The target was a MutT protein from Chloroflexota, annotated as a DNA mismatch repair protein. Its binding site combined a stretch of β-strands with a neighbouring loop and helical surface.

The target sequence was: MVLRHTLCGAEVVLCYRQRENLWALPKGTPEPGESREETARREVTEESGLEVESGPSIGETRYSFVRNGYLYEKVVYFYLMSTTGGDTGLHDEEFDLVEWVPVDQAIEQLTFKNESRIVEKALPLAEERCPG

The starting design, a 94-residue minibinder, was: ERIFKIKKEKRFEIKSYEDAIKIAKEYGLTYDGEEDFYQDFKIVFNNPDSLGPLLVFLAEDENGEEYWIYFARQKDENGKLILYFFIAEIEEVQ

Folding the sequences together gives this model.
Amino acid sequence: MVLRHTLCGAEVVLCYRQRENLWALPKGTPEPGESREETARREVTEESGLEVESGPSIGETRYSFVRNGYLYEKVVYFYLMSTTGGDTGLHDEEFDLVEWVPVDQAIEQLTFKNESRIVEKALPLAEERCPG
Amino acid sequence: ERIFKIKKEKRFEIKSYEDAIKIAKEYGLTYDGEEDFYQDFKIVFNNPDSLGPLLVFLAEDENGEEYWIYFARQKDENGKLILYFFIAEIEEVQ
Repeated sequence: MVLRHTLCGAEVVLCYRQRENLWALPKGTPEPGESREETARREVTEESGLEVESGPSIGETRYSFVRNGYLYEKVVYFYLMSTTGGDTGLHDEEFDLVEWVPVDQAIEQLTFKNESRIVEKALPLAEERCPG
Repeated sequence: ERIFKIKKEKRFEIKSYEDAIKIAKEYGLTYDGEEDFYQDFKIVFNNPDSLGPLLVFLAEDENGEEYWIYFARQKDENGKLILYFFIAEIEEVQ
């Protein structure tokens, strides 16, 4: 999860797929040999177009999908991140739009509440890193 | 990542969210994340090219037996995608 502080408050990066009308946090699947943090950072950079620095762990969600008669359960670990470069216009083709959204709006705008709860858990951590 | 083989499943052709809710009630199923369950249904239902599921939900019957429930499209013999509600028993692949 990438967060920035502005004069109007904190904003987070959301990713959008137009076909499903789906707003989601940037996230993805580990590659062999990757730590949880390395996976999170790589996927955020690939999907958002941003270069990022990792901060504290926020929490985890579970995602499941079915393919060819098998069910795959994966745990996605989220970290509070800040941007060090890049541009959301450099996002990959998985998403139609990547944009900064105020955190209170993002909680309502995310399609699934399991990800809204990740944003909520991040708020105390974001205040600690940039009070006031 | 954990992988499960679908051991036994029941699938039900549905035309609405209410169809799925009636079936879940008939099986005595309870589950968390009802808002996300409905959102997942809406995405799959409104997008005929979406095979789903985006999410799979853990449910329990009155005896505490666990099931995975989800919405997905499968092709019939003629290649037509049909929307199903699934109730599945699974076994973790060792």

Initially, the binder's first strand paired with target Leu71 and Glu73, while its second helix and a loop gathered around target Phe112. Each design was compared with its parent, the best design up to that point. All structures and binding outcomes were computational estimates, and none was measured.

Leu54→Ser likely favored complex formation. The leucine, in the binder loop, had rested against target Phe112, whereas serine only grazed target Ser64, Phe65 and Val66. Since a hydrophobic contact was given up, a polar residue may simply have suited the loop better beside this strand. The design became the parent.

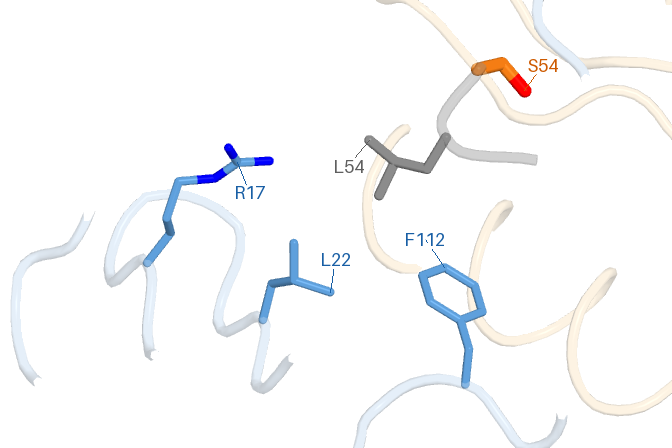
Leu54→Ser with target Arg17, Leu22 and Phe112, showing the old side chain in gray, the new in orange and target residues in blue. Here and below, any dashes link polar atoms that lie close in one sampled model; the text counts only contacts that most of the models share.

The Arg2→Asn/Ser54→Gln variant was predicted to bind about as well as the parent and was set aside. In the first strand, Asn2 preserved the backbone pairing with target Glu73 and added a hydrogen bond to it. Gln54 formed a backbone hydrogen bond with target Val66, but the added contacts brought no evident benefit.

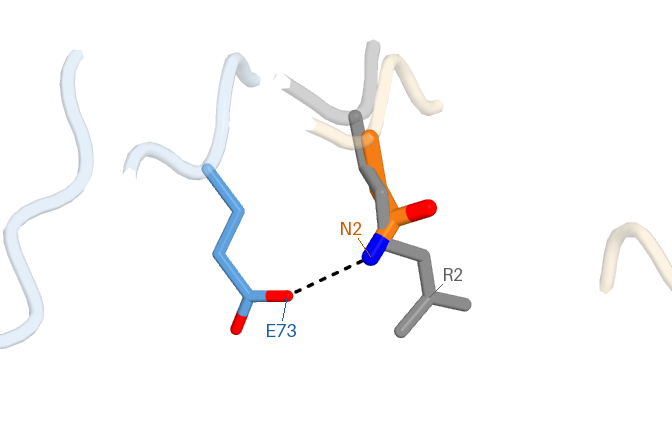
Arg2→Asn beside target Glu73.

Phe4→Tyr produced equivalent modelled binding, leaving the parent unchanged. Both first-strand residues paired with the backbone of target Leu71 and lay against that residue, so the added hydroxyl appeared to contribute little.

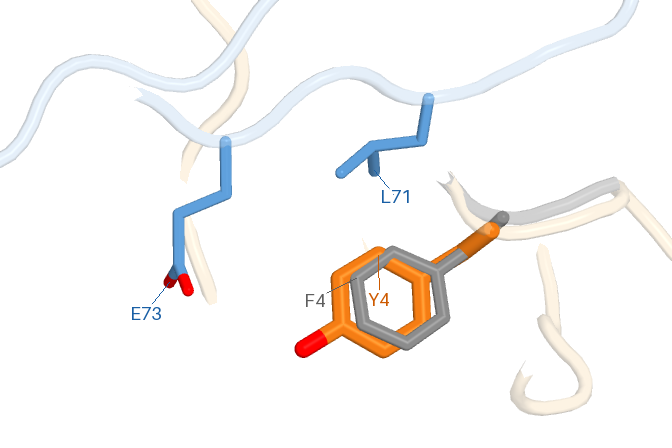
Phe4→Tyr with target Leu71 and Glu73.

Asp40→Ala was expected to render the binder more potent at binding the target. The second-helix aspartate had pressed against target Phe112, which alanine scarcely reached. Binder Gln39 gained contact with target Thr111, and binder Ser54 gained a backbone hydrogen bond with target Val66. Removing a carboxylate from beside an aromatic ring plausibly lowered the cost of shedding water. The mutation was carried forward.

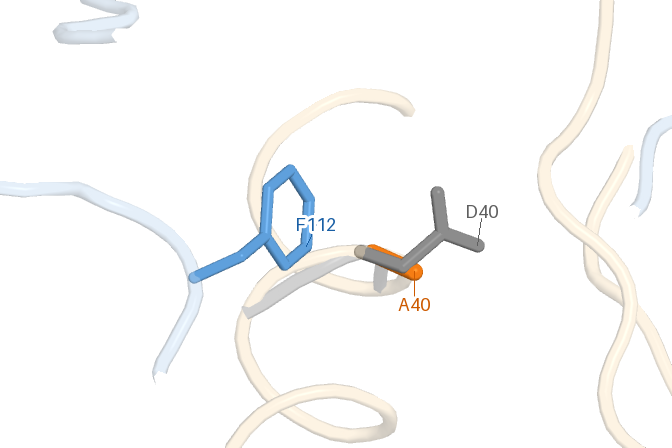
Asp40→Ala beside target Phe112.

According to the structural model, Tyr70→Leu in the binder's third strand greatly decreased binding, and it was discarded. Leucine still touched target Val66, but binder Ile6 and Val56 no longer did, and Ile6 lost its backbone hydrogen bond with target Gly69. The aromatic ring may therefore have supported the packing around it.

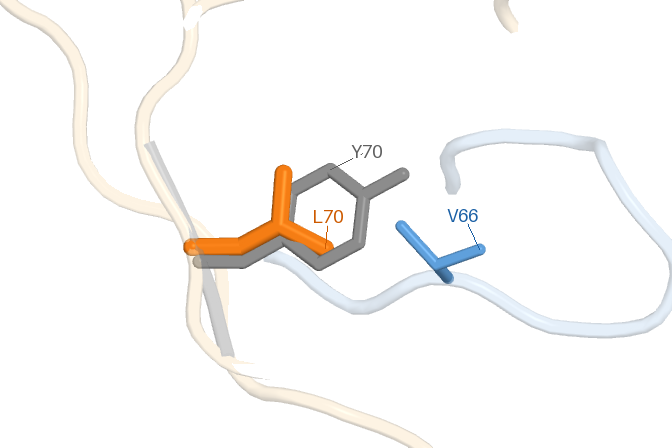
Binder Tyr70→Leu beside target Val66.

Arg2→Asn/Ile43→Val likely left complex formation unaffected and was not retained. Asn2 traded a salt bridge to target Glu73 for a hydrogen bond while keeping the backbone pairing. In the second helix, Val43 only brushed target Glu20 and Phe112, against which isoleucine had packed. Contacts also shifted along the binder loop, where Ser54 lost its backbone bond, so gains and losses may have balanced.

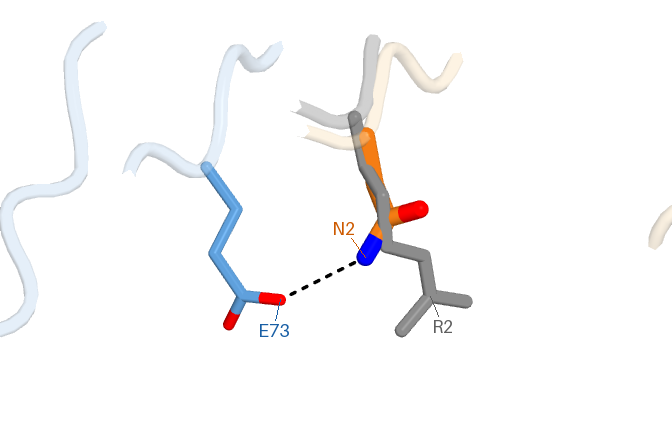
Arg2→Asn shown with target Glu73.

The Ser54→Leu/Val93→Leu variant, set against the parent, was a weaker predicted binder and was dropped. Near the binder's C-terminus, Leu93 maintained contact with target Tyr70. Leu54, however, lacked the backbone bond to target Val66, and binder Val56 and Ile90 lost packing on target Val66 and Leu71, respectively. The result agreed with the earlier preference for serine, although the paired mutations could not be separated.

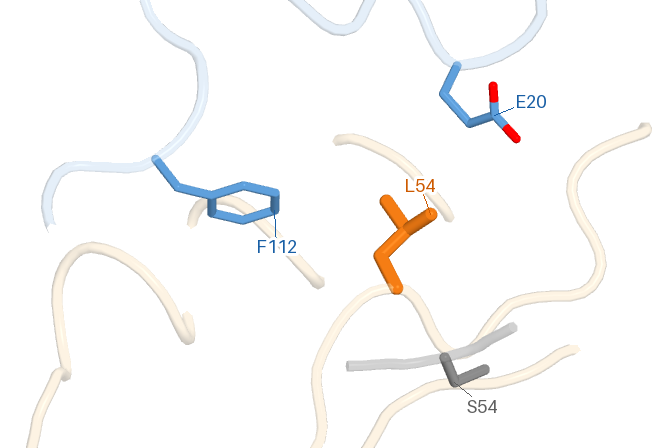
Ser54→Leu with target Glu20 and Phe112, the old binder laid onto the new pose.

Phe4→Val/Ile6→Phe produced much looser computed binding, and the parent was kept. Val4 retained both backbone pairing and packing with target Leu71. Further along the first strand, Phe6 contacted target Val66 and Leu71 but lost isoleucine's packing and backbone bond with target Gly69. Some second-helix contacts with target Lys113 and Asn114 also disappeared. Redistributing bulk along the strand may have shifted the binder as a whole.

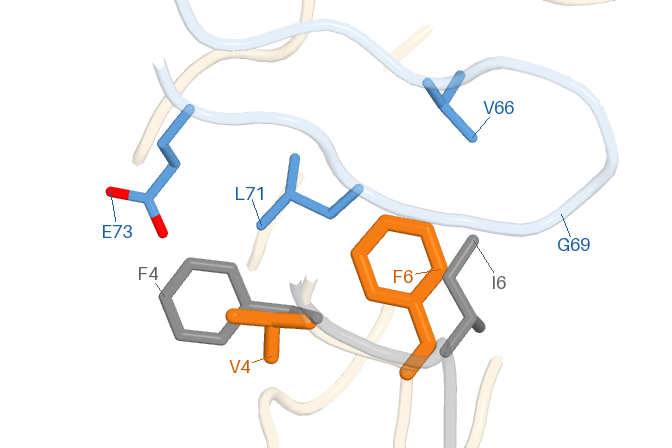
Phe4→Val/Ile6→Phe with target Val66, Gly69, Leu71 and Glu73.

Val56→Ala was predicted to make the binder more potent at binding the target. This loop valine had contacted target Ser64, Phe65, Val66 and Leu71. Alanine kept only the packing and backbone bond with target Ser64, which binder Trp68 now also reached. A smaller side chain perhaps let the loop settle more comfortably against the strand. This design became the parent.

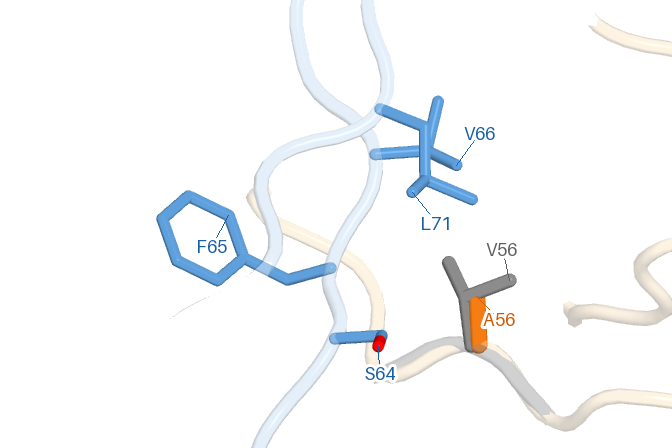
Val56→Ala with target Ser64, Phe65, Val66 and Leu71.

In the structural model, Ser54→Asn left binding essentially unaffected, and serine was kept. Asparagine made the same backbone bond with target Val66, although binder Pro53 lost contact with target Arg67. The position seemed to accept polar side chains of different sizes.

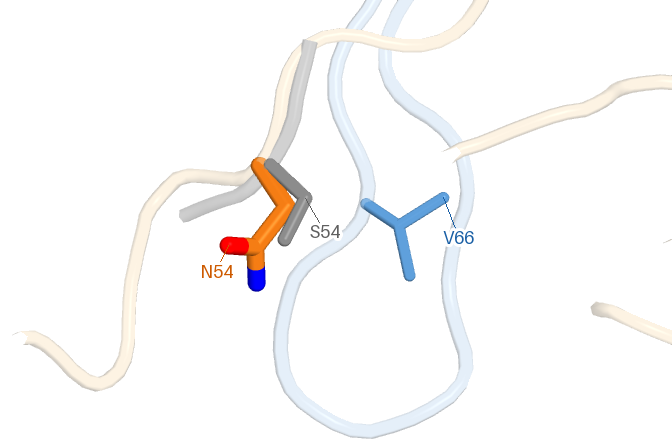
Ser54→Asn beside target Val66.

Lys5→Tyr likely had little effect on complex formation and was not adopted. Both first-strand residues lay against target Tyr70, suggesting that the aliphatic stem of lysine served as well as a ring.

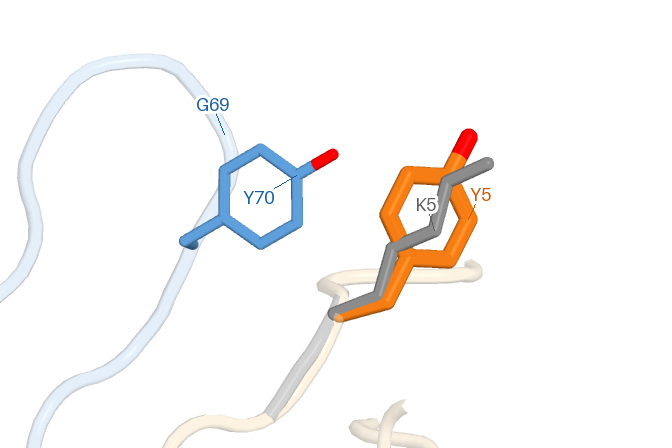
Lys5→Tyr with target Gly69 and Tyr70.

The Asp36→Glu variant was computed to be a weaker binder than the parent and was rejected. From the second helix, aspartate had packed against target Phe112 and Lys113 and hydrogen-bonded to the backbone of target Lys113 and Asn114. Glutamate kept only the contact with target Phe112. With charge unchanged, the extra methylene probably placed the carboxylate poorly for those bonds.

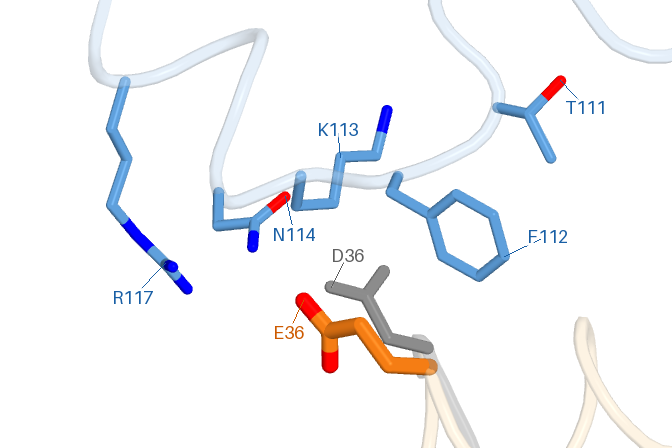
Asp36→Glu with target Thr111, Phe112, Lys113, Asn114 and Arg117.

Ile90→Asn gave predicted binding equivalent to that of the parent, which was retained. The fourth-strand isoleucine had packed against target Leu71, and asparagine hardly met it, so this contact appeared dispensable.

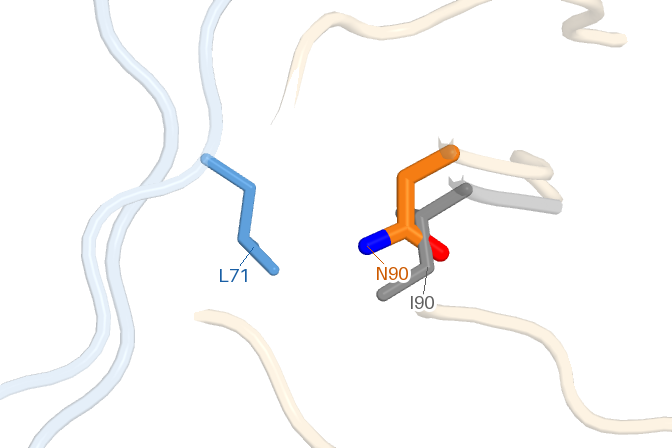
Ile90→Asn beside target Leu71.

Ile3→Val was expected to leave the binder about equally potent and was not carried forward. Valine still reached target Tyr70 and Tyr72 from the first strand, consistent with either β-branched side chain being sufficient.

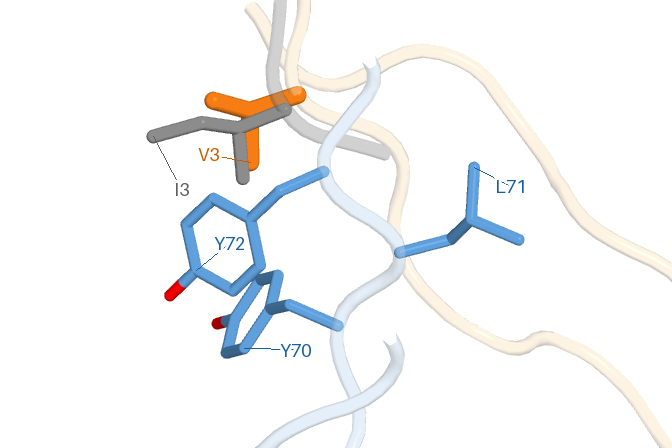
Ile3→Val with target Tyr70, Leu71 and Tyr72.

According to the model, Trp68→Tyr left binding much the same, and the parent stood. The smaller ring preserved the third strand's contacts with target Ser64 and Leu71, so the full indole seemed unnecessary.

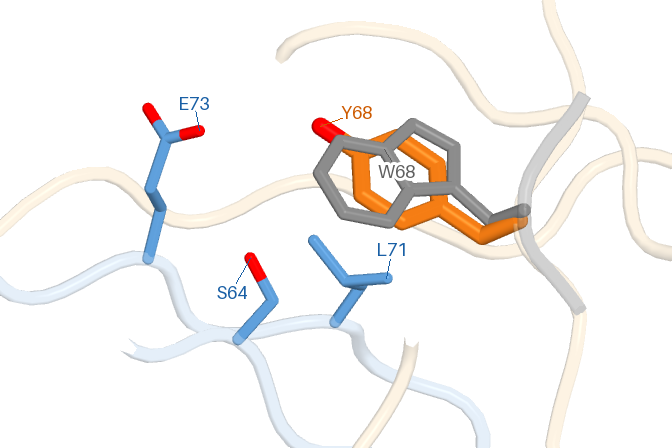
Trp68→Tyr with target Ser64, Leu71 and Glu73.

Gln39→Ala/Ser50→Tyr likely favored complex formation. In the second helix, Ala39 kept glutamine's contact with target Phe112, while Tyr50 lightly touched target Glu20 from a loop position that had lacked a steady partner. Alanine's helix propensity or tyrosine's reach may have helped, but the contacts explained little and neither mutation was tested alone. Both passed into the parent.

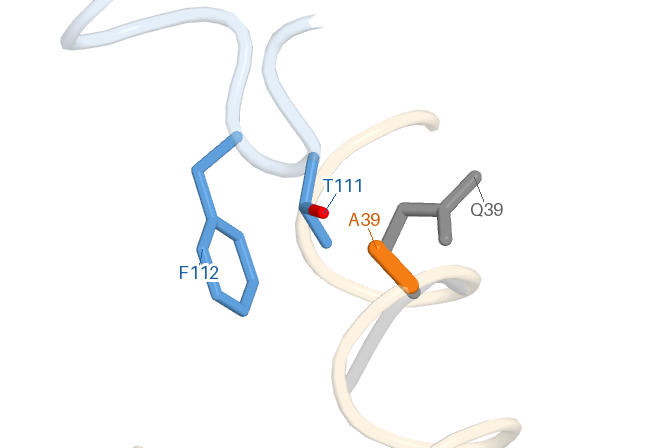
Gln39→Ala with target Thr111 and Phe112.

The Ala56→Met variant was a far weaker predicted binder than the parent and was discarded. Methionine spread across target Ser64, Phe65, Val66 and Leu71, yet the backbone bonds from binder position 56 to target Ser64 and from binder Ser54 to target Val66 were both lost. Its bulk apparently held the loop away from the strand, in keeping with alanine's advantage over valine.

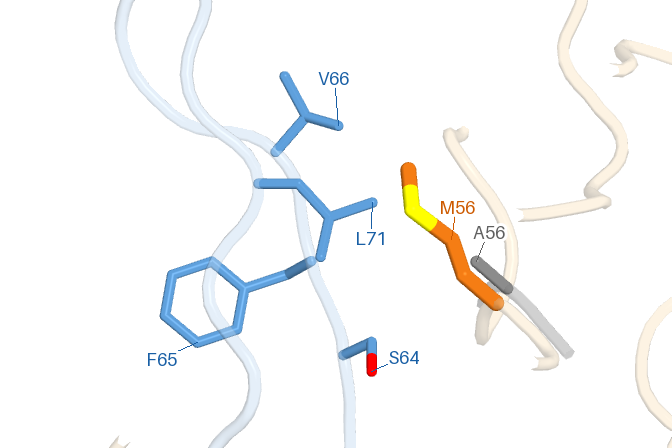
Ala56→Met with target Ser64, Phe65, Val66 and Leu71.

Asp36→Glu/Ser54→Leu produced much looser modelled binding and was rejected. Glu36 kept a hydrogen bond to the backbone of target Lys113 but lost packing there and the bond to target Asn114. Leu54 retained its backbone bond with target Val66, so loss of that bond could not be a general explanation for leucine's poor showing. Binder Ala56 lost packing on target Ser64, while binder Tyr50 gained it on target Glu20. Two unfavorable substitutions may have compounded each other.

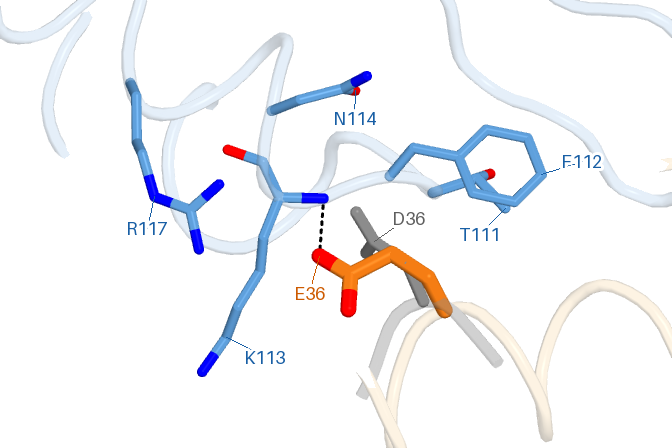
Asp36→Glu among target Thr111, Phe112, Lys113, Asn114 and Arg117.

Leu55→Trp was predicted to leave the binder as potent as the parent, and leucine was kept. Tryptophan maintained the loop's contact with target Phe112 and extended to target Leu22, but the added surface brought no apparent gain.

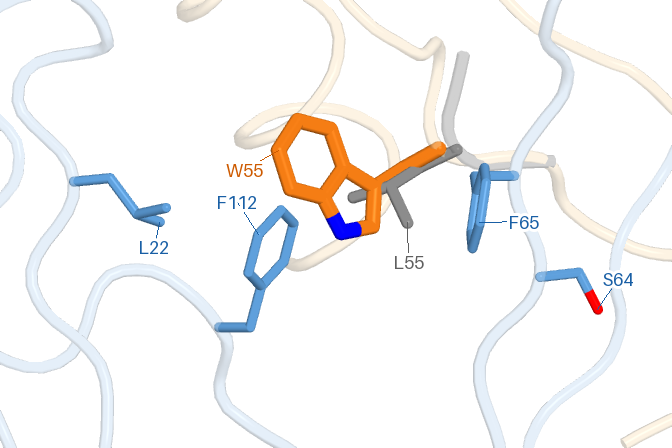
Leu55→Trp with target Leu22, Ser64, Phe65 and Phe112.

The best design overall carried Gln39→Ala/Asp40→Ala/Ser50→Tyr/Leu54→Ser/Val56→Ala. It ranked far above the starting design, and its interface was predicted with confidence.

Its sequence was: ERIFKIKKEKRFEIKSYEDAIKIAKEYGLTYDGEEDFYAAFKIVFNNPDYLGPSLAFLAEDENGEEYWIYFARQKDENGKLILYFFIAEIEEVQ

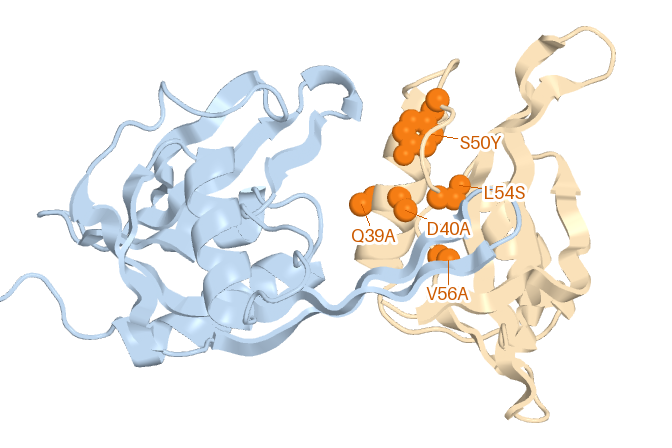
The final complex, with the target in pale blue, the binder in pale orange and side chains that differ from the start as orange spheres.

Taken together, the predictions favored a binder that paired its backbone with the target's strands in two places. Binder positions 2, 4 and 6 bonded to target Glu73, Leu71 and Gly69, with an aromatic residue at 4 and isoleucine at 6 preferred to the valine and phenylalanine combination. Binder positions 54 and 56 bonded to target Val66 and Ser64, and did best with a polar residue such as serine at 54 and alanine at 56. Tyrosine at binder position 70 appeared to support the packing around target Val66.

Around target Phe112, the predictions favored nonpolar side chains, as in binder Ala40 and its neighbours Ala39, Ile43 and Leu55, together with binder Asp36 reaching the backbone of target Lys113 and Asn114. Binder positions 3, 5, 55, 68 and 90 tolerated the substitutions tried. The features to avoid in the binder were the longer glutamate at 36, aspartate at 40, leucine at 54 or 70, and bulk at 56, where additional packing did not compensate for lost backbone hydrogen bonds.